A tryptophan, with its broad ring and its hydrogen-bonding NH, stands out on a largely helical face of RNase H, an enzyme that cuts the RNA strand of RNA–DNA hybrids. That face is the target of a 78-residue minibinder. All structures here are computed, and every effect on binding is a judgement drawn from a predicted interface rather than a measurement.

The target sequence is: MTRATVITDASFCDRTKAAGWAAWVRIDGMAEPIKRYGSFSDAVSTSSEAEKKAALNGIWIAAQYGATEILLQSDCLAVVHLIDGTTKKRAPLDQWHRWCASIGILGLDLKSRHVRGHTSKKDARSHVNRWCDKHANKARMGKA

The starting binder is: MLEEILIESLKKAKNMVEFFDTPAMKVVFEFSKKASEEDKETLRKYLREFIQNGDEEALIKVIKFIEKNGGFFDFLEN

Predicted complex (target, then binder):
Amino acid sequence: MTRATVITDASFCDRTKAAGWAAWVRIDGMAEPIKRYGSFSDAVSTSSEAEKKAALNGIWIAAQYGATEILLQSDCLAVVHLIDGTTKKRAPLDQWHRWCASIGILGLDLKSRHVRGHTSKKDARSHVNRWCDKHANKARMGKA
Amino acid sequence: MLEEILIESLKKAKNMVEFFDTPAMKVVFEFSKKASEEDKETLRKYLREFIQNGDEEALIKVIKFIEKNGGFFDFLEN
């Protein structure tokens, strides 16, 4: 049983529809976190959609590194509600819930925590949130 | 071979959405709805071997396991 903490963020421009994502993944027992960021191969229409895709990317990374218990932390309530809907066995309302339910085929114990976004505090979590914000913005602007 | 085509699409998947939207994984999802807990655990084992270790033989085992226990290609047509 391997635990992971996943922190994600996305950046989205309403005018251009440009989007980027970042994921910070800590696997219990590994010395260093896994840090990834990039653009999306699919078109993204809304900020909420970008945040959901960023979260799914973070979860996927954690699974690839052997995590079976995943705590996703996000400042986006839409992401938290998506994860809650998967764990509470709600009837699928859209394709996002179907994709998250398919994670259950892998037997992942997926949980979420809503966290306050961008702060000026110097604690470790705020540092990670700033890293994710910076790199999601960098990816959105086309320079990874 | 059809198996090779299915496996290549799984190997090309860059994220969770692409992986689970493949024809093969759609069959796995439908099979899992009716599968015993023992059968689900077998599929999880094989899928994790691929996802974590890149073991392509594990994907062949998934297809063959469902074919033996439920007719994989019958699911694919439905």

At the outset, the binder's second helix lays M16, V17, F19 and F20 across a patch that includes target L56, W60, W99 and L106, while binder D21 forms a salt bridge with target R98. The third and fourth helices gather around target I105 and L106. Each candidate is made from the best design so far, the current lead, and compared with it.

Is R44W likely to enhance affinity, reduce it or leave it alone? It is predicted to enhance it. In the binder's fourth helix, arginine lies against target I105, L106 and G107 and hydrogen-bonds to the I105 backbone, whereas tryptophan simply rests on I105. Contacts shift elsewhere too: binder A13 and K14 gain hydrogen bonds to target W60 and S39, while binder D21 loses its bond to target W99. The benefit may therefore come from a resettled interface. This candidate becomes the current lead.

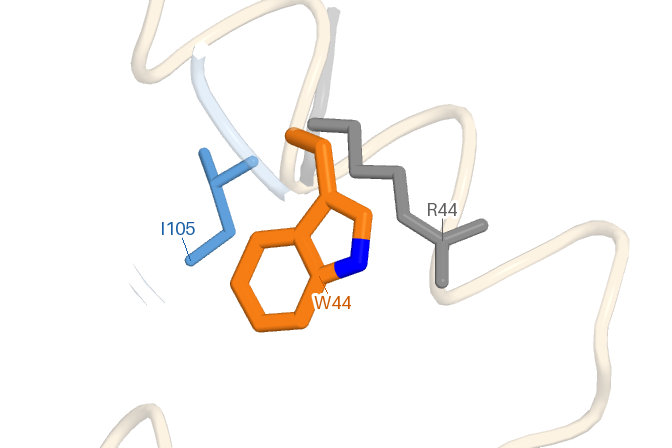
R44W beside target I105, with the old binder laid onto the new pose; in the close-ups, the old side chain is gray, the new one orange and target residues blue. Dashes in these pictures mark polar contacts in a single prediction; a bond that most other predictions lack is treated as absent in the text.

Suppose you are thinking of ordering R48T: would it bind better or worse than the current lead? Far worse, by prediction. Binder R48 leans on target L106 and hydrogen-bonds to the backbone of I105; with threonine, no reliable complex emerges. A short, branched side chain probably cannot span that distance.

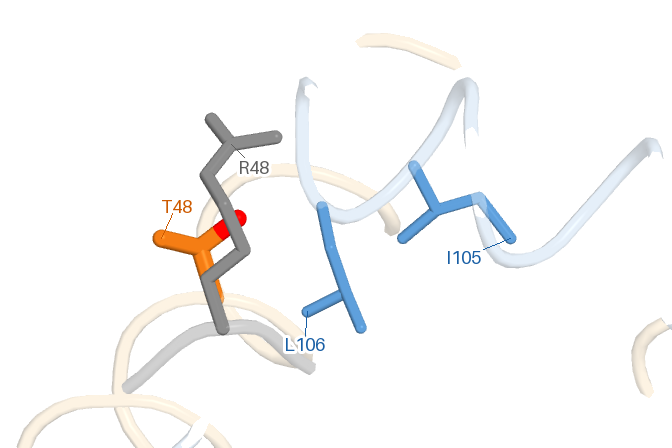
R48T near target I105 and L106, with the variant laid onto the earlier design's pose.

How would you characterise the impact of E8K+F29Y+Q52K on the bound state? The modelled complex is greatly destabilised. Binder E8 has no consistent target contact, F29 touches target R98, A101 and I105, and binder Q52 meets target Q64. The triple mutant cannot be placed with confidence, and this candidate alone cannot tell us which mutation is responsible.

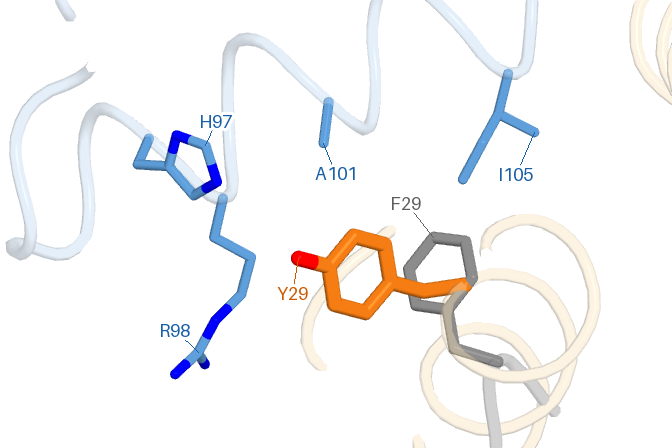
F29Y with target H97, R98, A101 and I105.

Would you class M25F as affinity-enhancing, affinity-reducing or neutral? It is computed to be strongly affinity-reducing. Binder M25, in the third helix, has no steady hold on the target in this lead, yet phenylalanine leaves the binding mode uncertain. The contacts do not explain why.

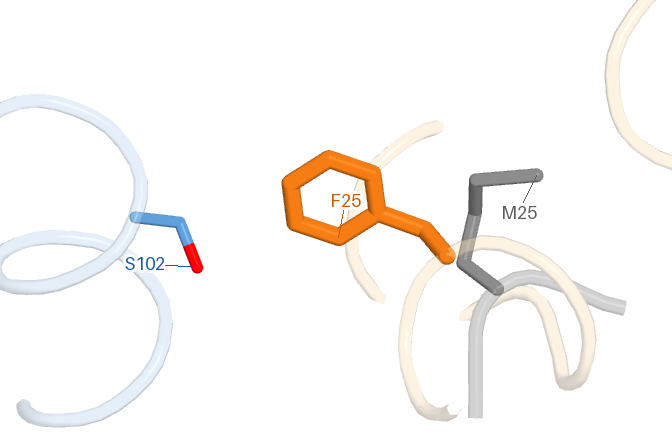
M25F near target S102.

Does Q52K alone bind better or worse than the current lead? Predicted binding drops sharply. Glutamine in the binder's fourth helix sits against target Q64, and the lysine version finds no convincing placement. Added positive charge may be unwelcome here; whatever the cause, this part of the earlier triple is harmful by itself.

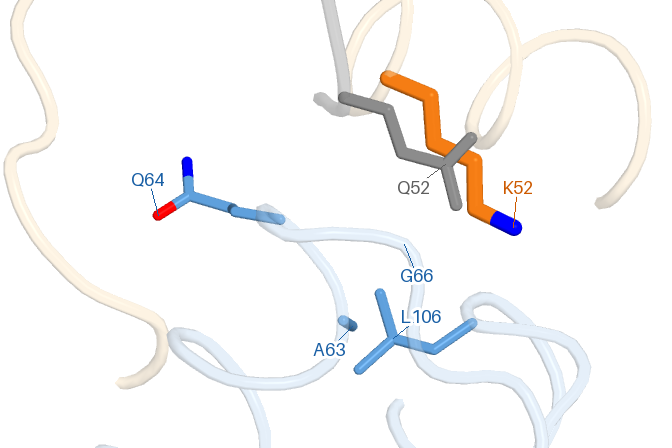
Q52K with target A63, Q64, G66 and L106.

What does F19V do to the bound state? It severely destabilises the predicted complex. Binder F19 rests its ring on target W60, and with valine the docking becomes unreliable. Valine is still hydrophobic, so the likely loss is the reach and flat surface that let phenylalanine cover a tryptophan.

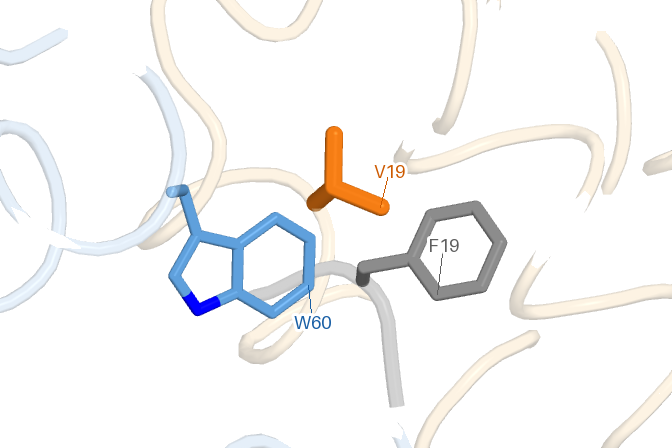
F19V beside target W60.

Does N15D+R48Y+I51M raise affinity, lower it or make no difference? It lowers predicted affinity greatly. Binder N15, in a loop, touches target L56 and hydrogen-bonds to N57; binder R48 bonds to the target I105 backbone; and binder I51 contacts target W60 and L106. With all three replaced there is no trustworthy structure, and the blame cannot be divided.

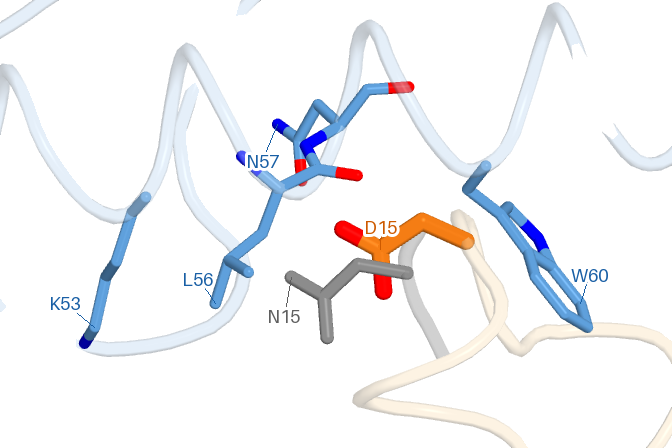
N15D near target K53, L56, N57 and W60, with the variant laid onto the earlier design's pose.

If you ordered W44A, should you expect a better binder or a worse one? Neither, as predicted binding is about the same. Alanine touches target L106 where tryptophan touched I105, and the distant contact changes that accompanied R44W reverse. That earlier gain may thus owe more to removing arginine from a hydrophobic spot than to the ring or those shifts. The current lead keeps W44.

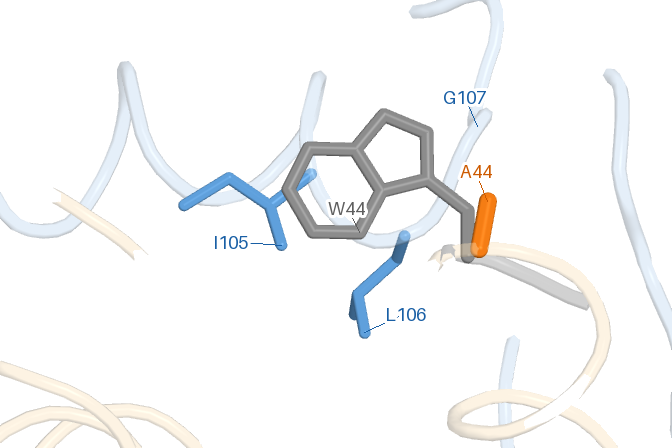
W44A with target I105, L106 and G107, the old binder laid onto the new pose.

How does the bound state respond to D21N? It is predicted to be destabilised. Binder D21 forms a salt bridge with target R98, whereas asparagine lies against target Q95 instead. Since the two side chains are nearly the same size, the lost charge pairing is the probable cost.

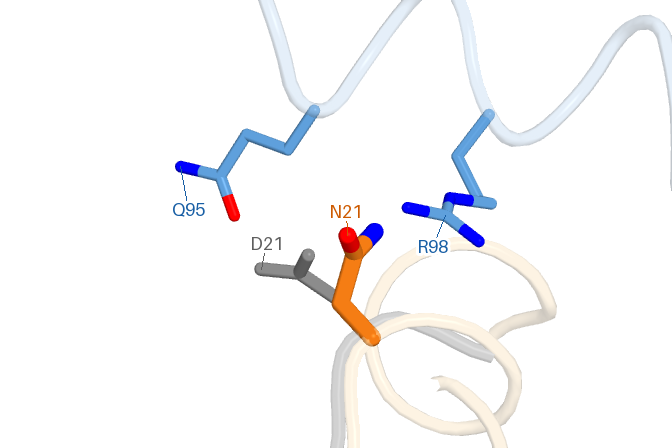
D21N with target Q95 and R98.

Where does F29Y alone fall: enhancing, reducing or neutral? It strongly reduces computed affinity. Binder F29 nestles against target R98, A101 and I105, and tyrosine yields no dependable arrangement. Its extra hydroxyl may be crowded or lack a hydrogen-bond partner. Even a conservative substitution can be costly.

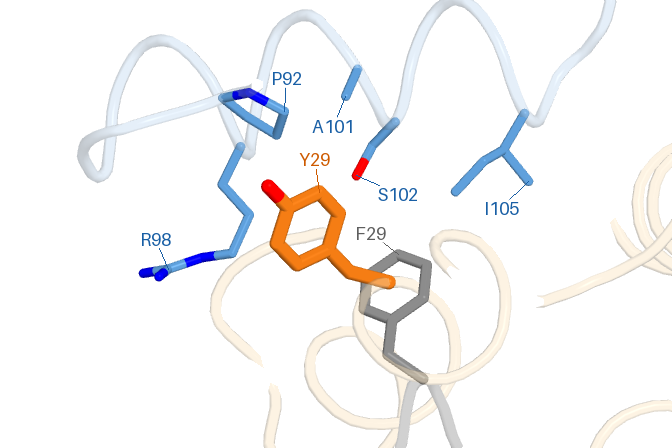
F29Y among target P92, R98, A101, S102 and I105.

Would M16Y bind more tightly or more weakly than the current lead? Much more weakly, according to the prediction. Binder M16 sits among target I59, W60, W99 and S102, and the tyrosine variant has no well-defined position on the target. Flexible methionine can plausibly follow a recess that a rigid, polar-tipped ring cannot.

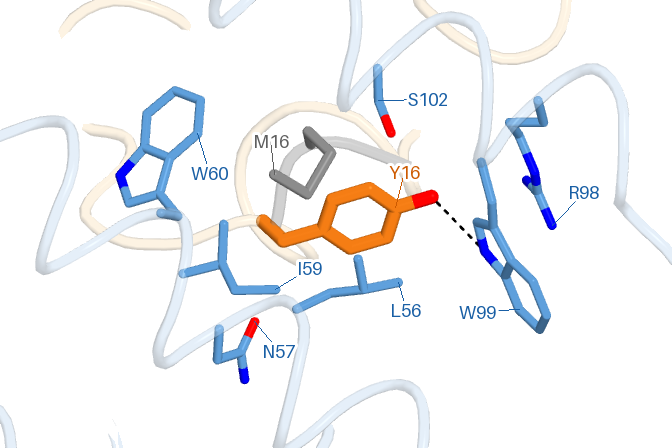
M16Y with target residues including I59, W60, W99 and S102.

What is the effect of V17E+A24L+W44A on the bound state? The modelled complex is stabilised. Binder V17 contacts target L56, Q95 and W99; glutamate keeps L56 and forms a salt bridge with target K53. Binder position 24 makes no steady contact before or after, while A44 trades target I105 for L106, which binder F20 and L47 now also touch. The salt bridge is an attractive explanation, since W44A alone was neutral, but nothing separates V17E from A24L or from a joint effect. All three mutations pass into the current lead.

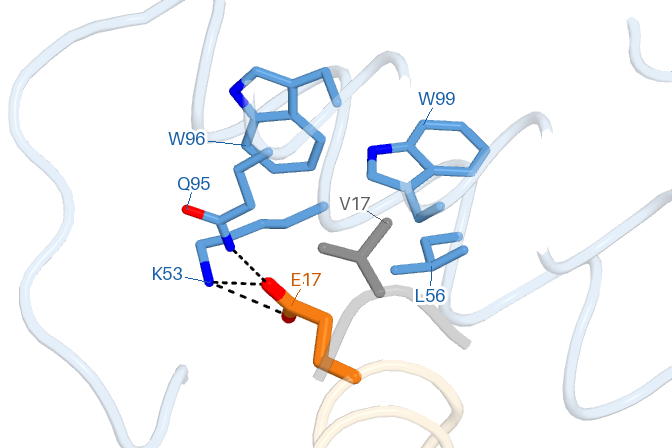
V17E with target K53, L56, Q95, W96 and W99.

Is I5E favourable, unfavourable or neutral for affinity? It is predicted to be roughly neutral. Neither isoleucine nor glutamate at this position in the binder's first helix engages the target consistently, which probably explains why so large a chemical change matters so little. The mutation is not kept.

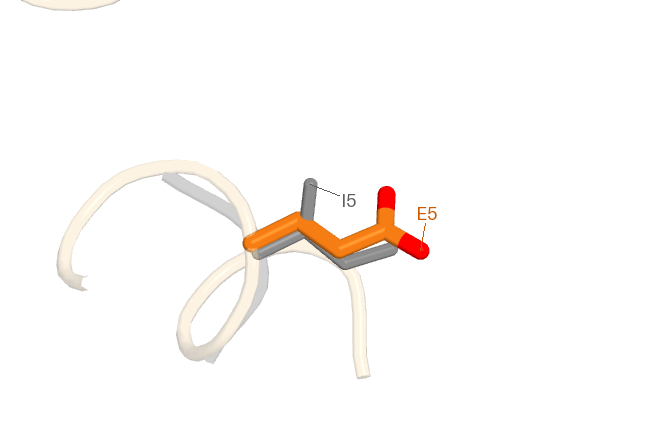
I5E, with no target residue close enough to be drawn.

Would E17D+F29L+Q52T be a better or worse binder to order? Worse; expected binding drops. Binder D17 keeps the salt bridge to target K53 and adds a hydrogen bond to W99, but no longer packs against K53 and L56. Binder L29 holds target I105 and loses A101, while binder T52 adds a hydrogen bond to the target A63 backbone. The new bonds may not repay the lost packing, though no mutation is tested separately.

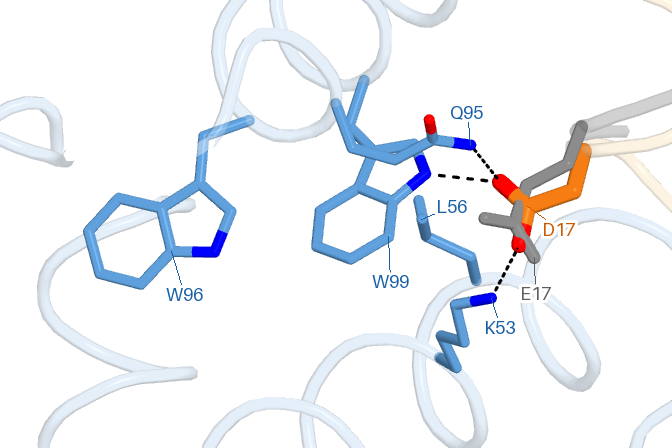
E17D with target K53, L56, Q95, W96 and W99.

How would you describe the bound state after I51H? It is heavily destabilised in the prediction. Binder I51 fits against target W60, A63, Q64 and L106, and histidine leaves the complex unresolved. A polar ring is probably a poor substitute for an aliphatic side chain between tryptophan and leucine.

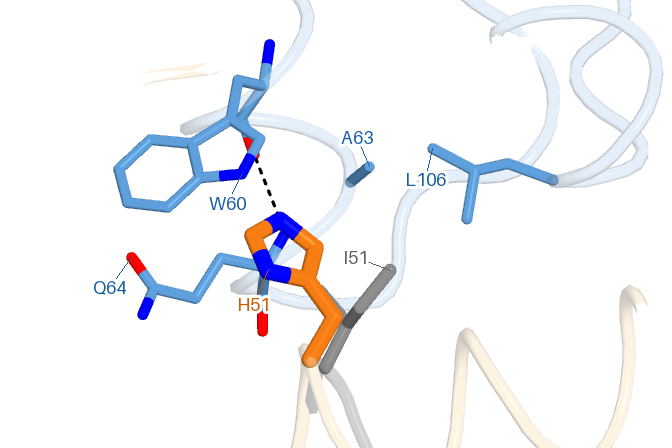
I51H with target W60, A63, Q64 and L106.

On the current lead, does M25F enhance affinity, reduce it or leave it unchanged? It enhances predicted affinity. Binder M25 only grazes target I105, whereas phenylalanine settles onto S102 and I105. Binder F20 also exchanges target I105 for W99 and I103. The same mutation was very damaging before V17E+A24L+W44A, so those changes may have positioned the third helix where a ring can fit. A mutation's effect depends on its background, and this time M25F is carried forward.

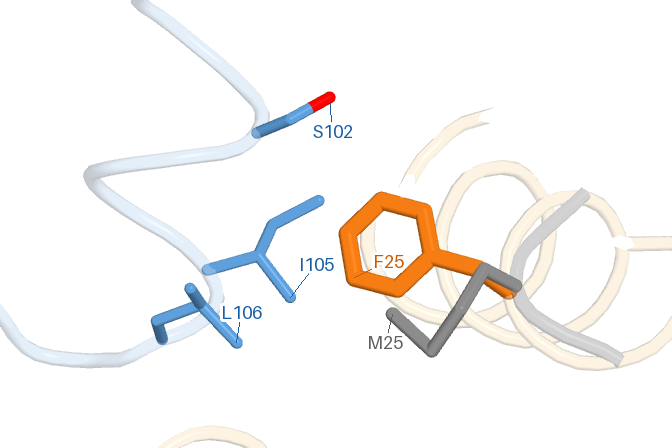
M25F with target S102, I105 and L106.

Should F29E+Q52K+E56R bind better or worse than the current lead? Worse, the computation suggests. Binder E29 keeps target I105 and hydrogen-bonds to S102, but gives up the ring's contacts with R98 and A101. Binder position 52 still touches target G66, and binder position 56 has no steady contact either way. Losing the ring is a plausible cause, although Q52K, harmful on an earlier lead, may contribute.

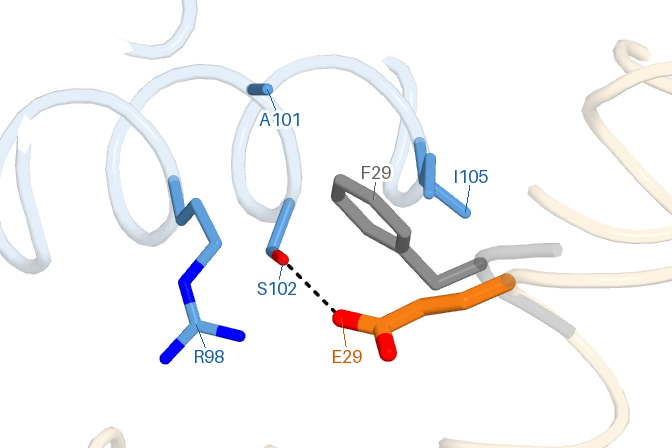
F29E with target R98, A101, S102 and I105.

What impact does F25V have on the bound state? The computed complex is greatly destabilised. Binder F25 covers target S102 and I105, while valine scarcely reaches I105. Binder F20, F29 and S32 also lose contact with target W99, R98 and I105, respectively. Valine seems too short to support this packing, and a restored salt bridge from binder D21 to target R98 does not make up for it.

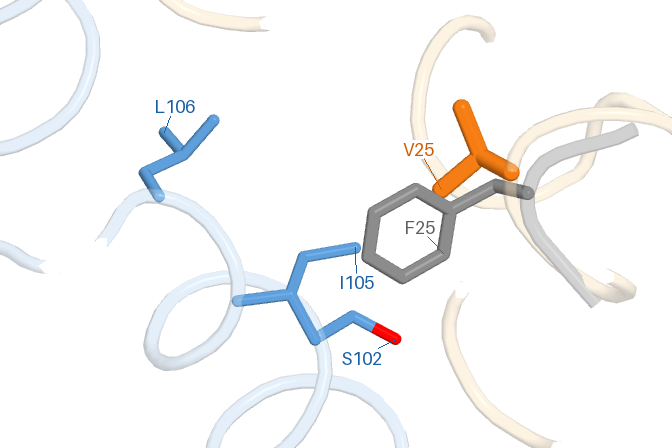
F25V with target S102, I105 and L106.

Would you call N15Q affinity-enhancing, affinity-reducing or neutral? It is predicted to be strongly affinity-reducing. Binder N15 only brushes target N57 and W60, and glutamine is just as lightly in touch with target S41. Such faint contacts do not account for the loss. Asparagine may support a loop shape that glutamine adopts less readily.

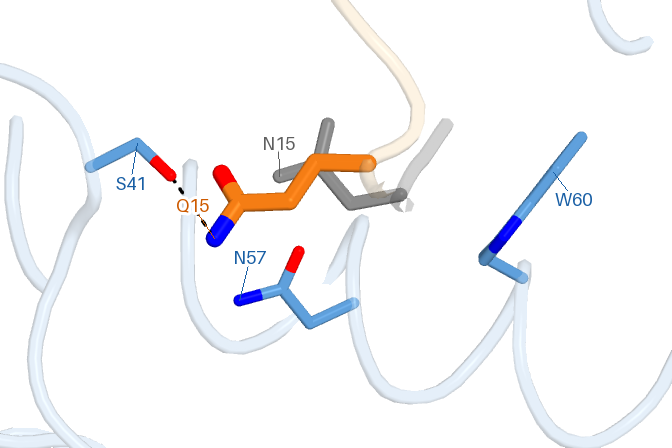
N15Q with target S41, N57 and W60.

The best design overall carries V17E+A24L+M25F+R44A relative to the start, with position 44 reaching alanine by way of tryptophan. Its interface is confidently modelled, and it is predicted to bind far better than the starting binder.

Its sequence is: MLEEILIESLKKAKNMEEFFDTPLFKVVFEFSKKASEEDKETLAKYLREFIQNGDEEALIKVIKFIEKNGGFFDFLEN

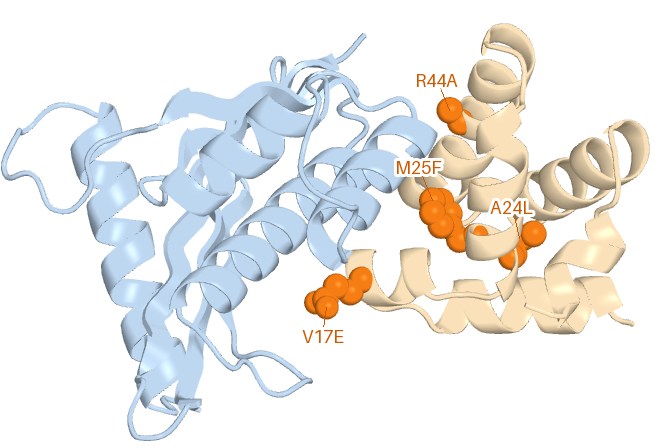
The whole final complex, with the target pale blue, the binder pale orange and side chains that differ from the start as orange spheres.

On this target, the predictions favour close hydrophobic cover of W60, W99, I105 and L106. Around target W60, they prefer a flexible methionine at binder position 16, an aromatic ring at 19 and an aliphatic isoleucine at 51. Along the target helix running through R98 to L106, they favour phenylalanines at binder positions 20, 25 and 29, although F20 is never varied and F25 helps only once V17E+A24L+W44A is in place.

Around that core, they favour a long arginine at binder position 48 to reach the target backbone, and asparagine in the loop at 15. Acidic side chains appear to suit the target's basic residues: binder E17 pairs with target K53, and binder D21 outperforms asparagine in a lead where it pairs with target R98. At binder position 44, tryptophan or alanine serves better than arginine. The predictions argue against shortening binder residues 19, 25 or 48, putting polar rings at 16, 29 or 51, and placing lysine at 52.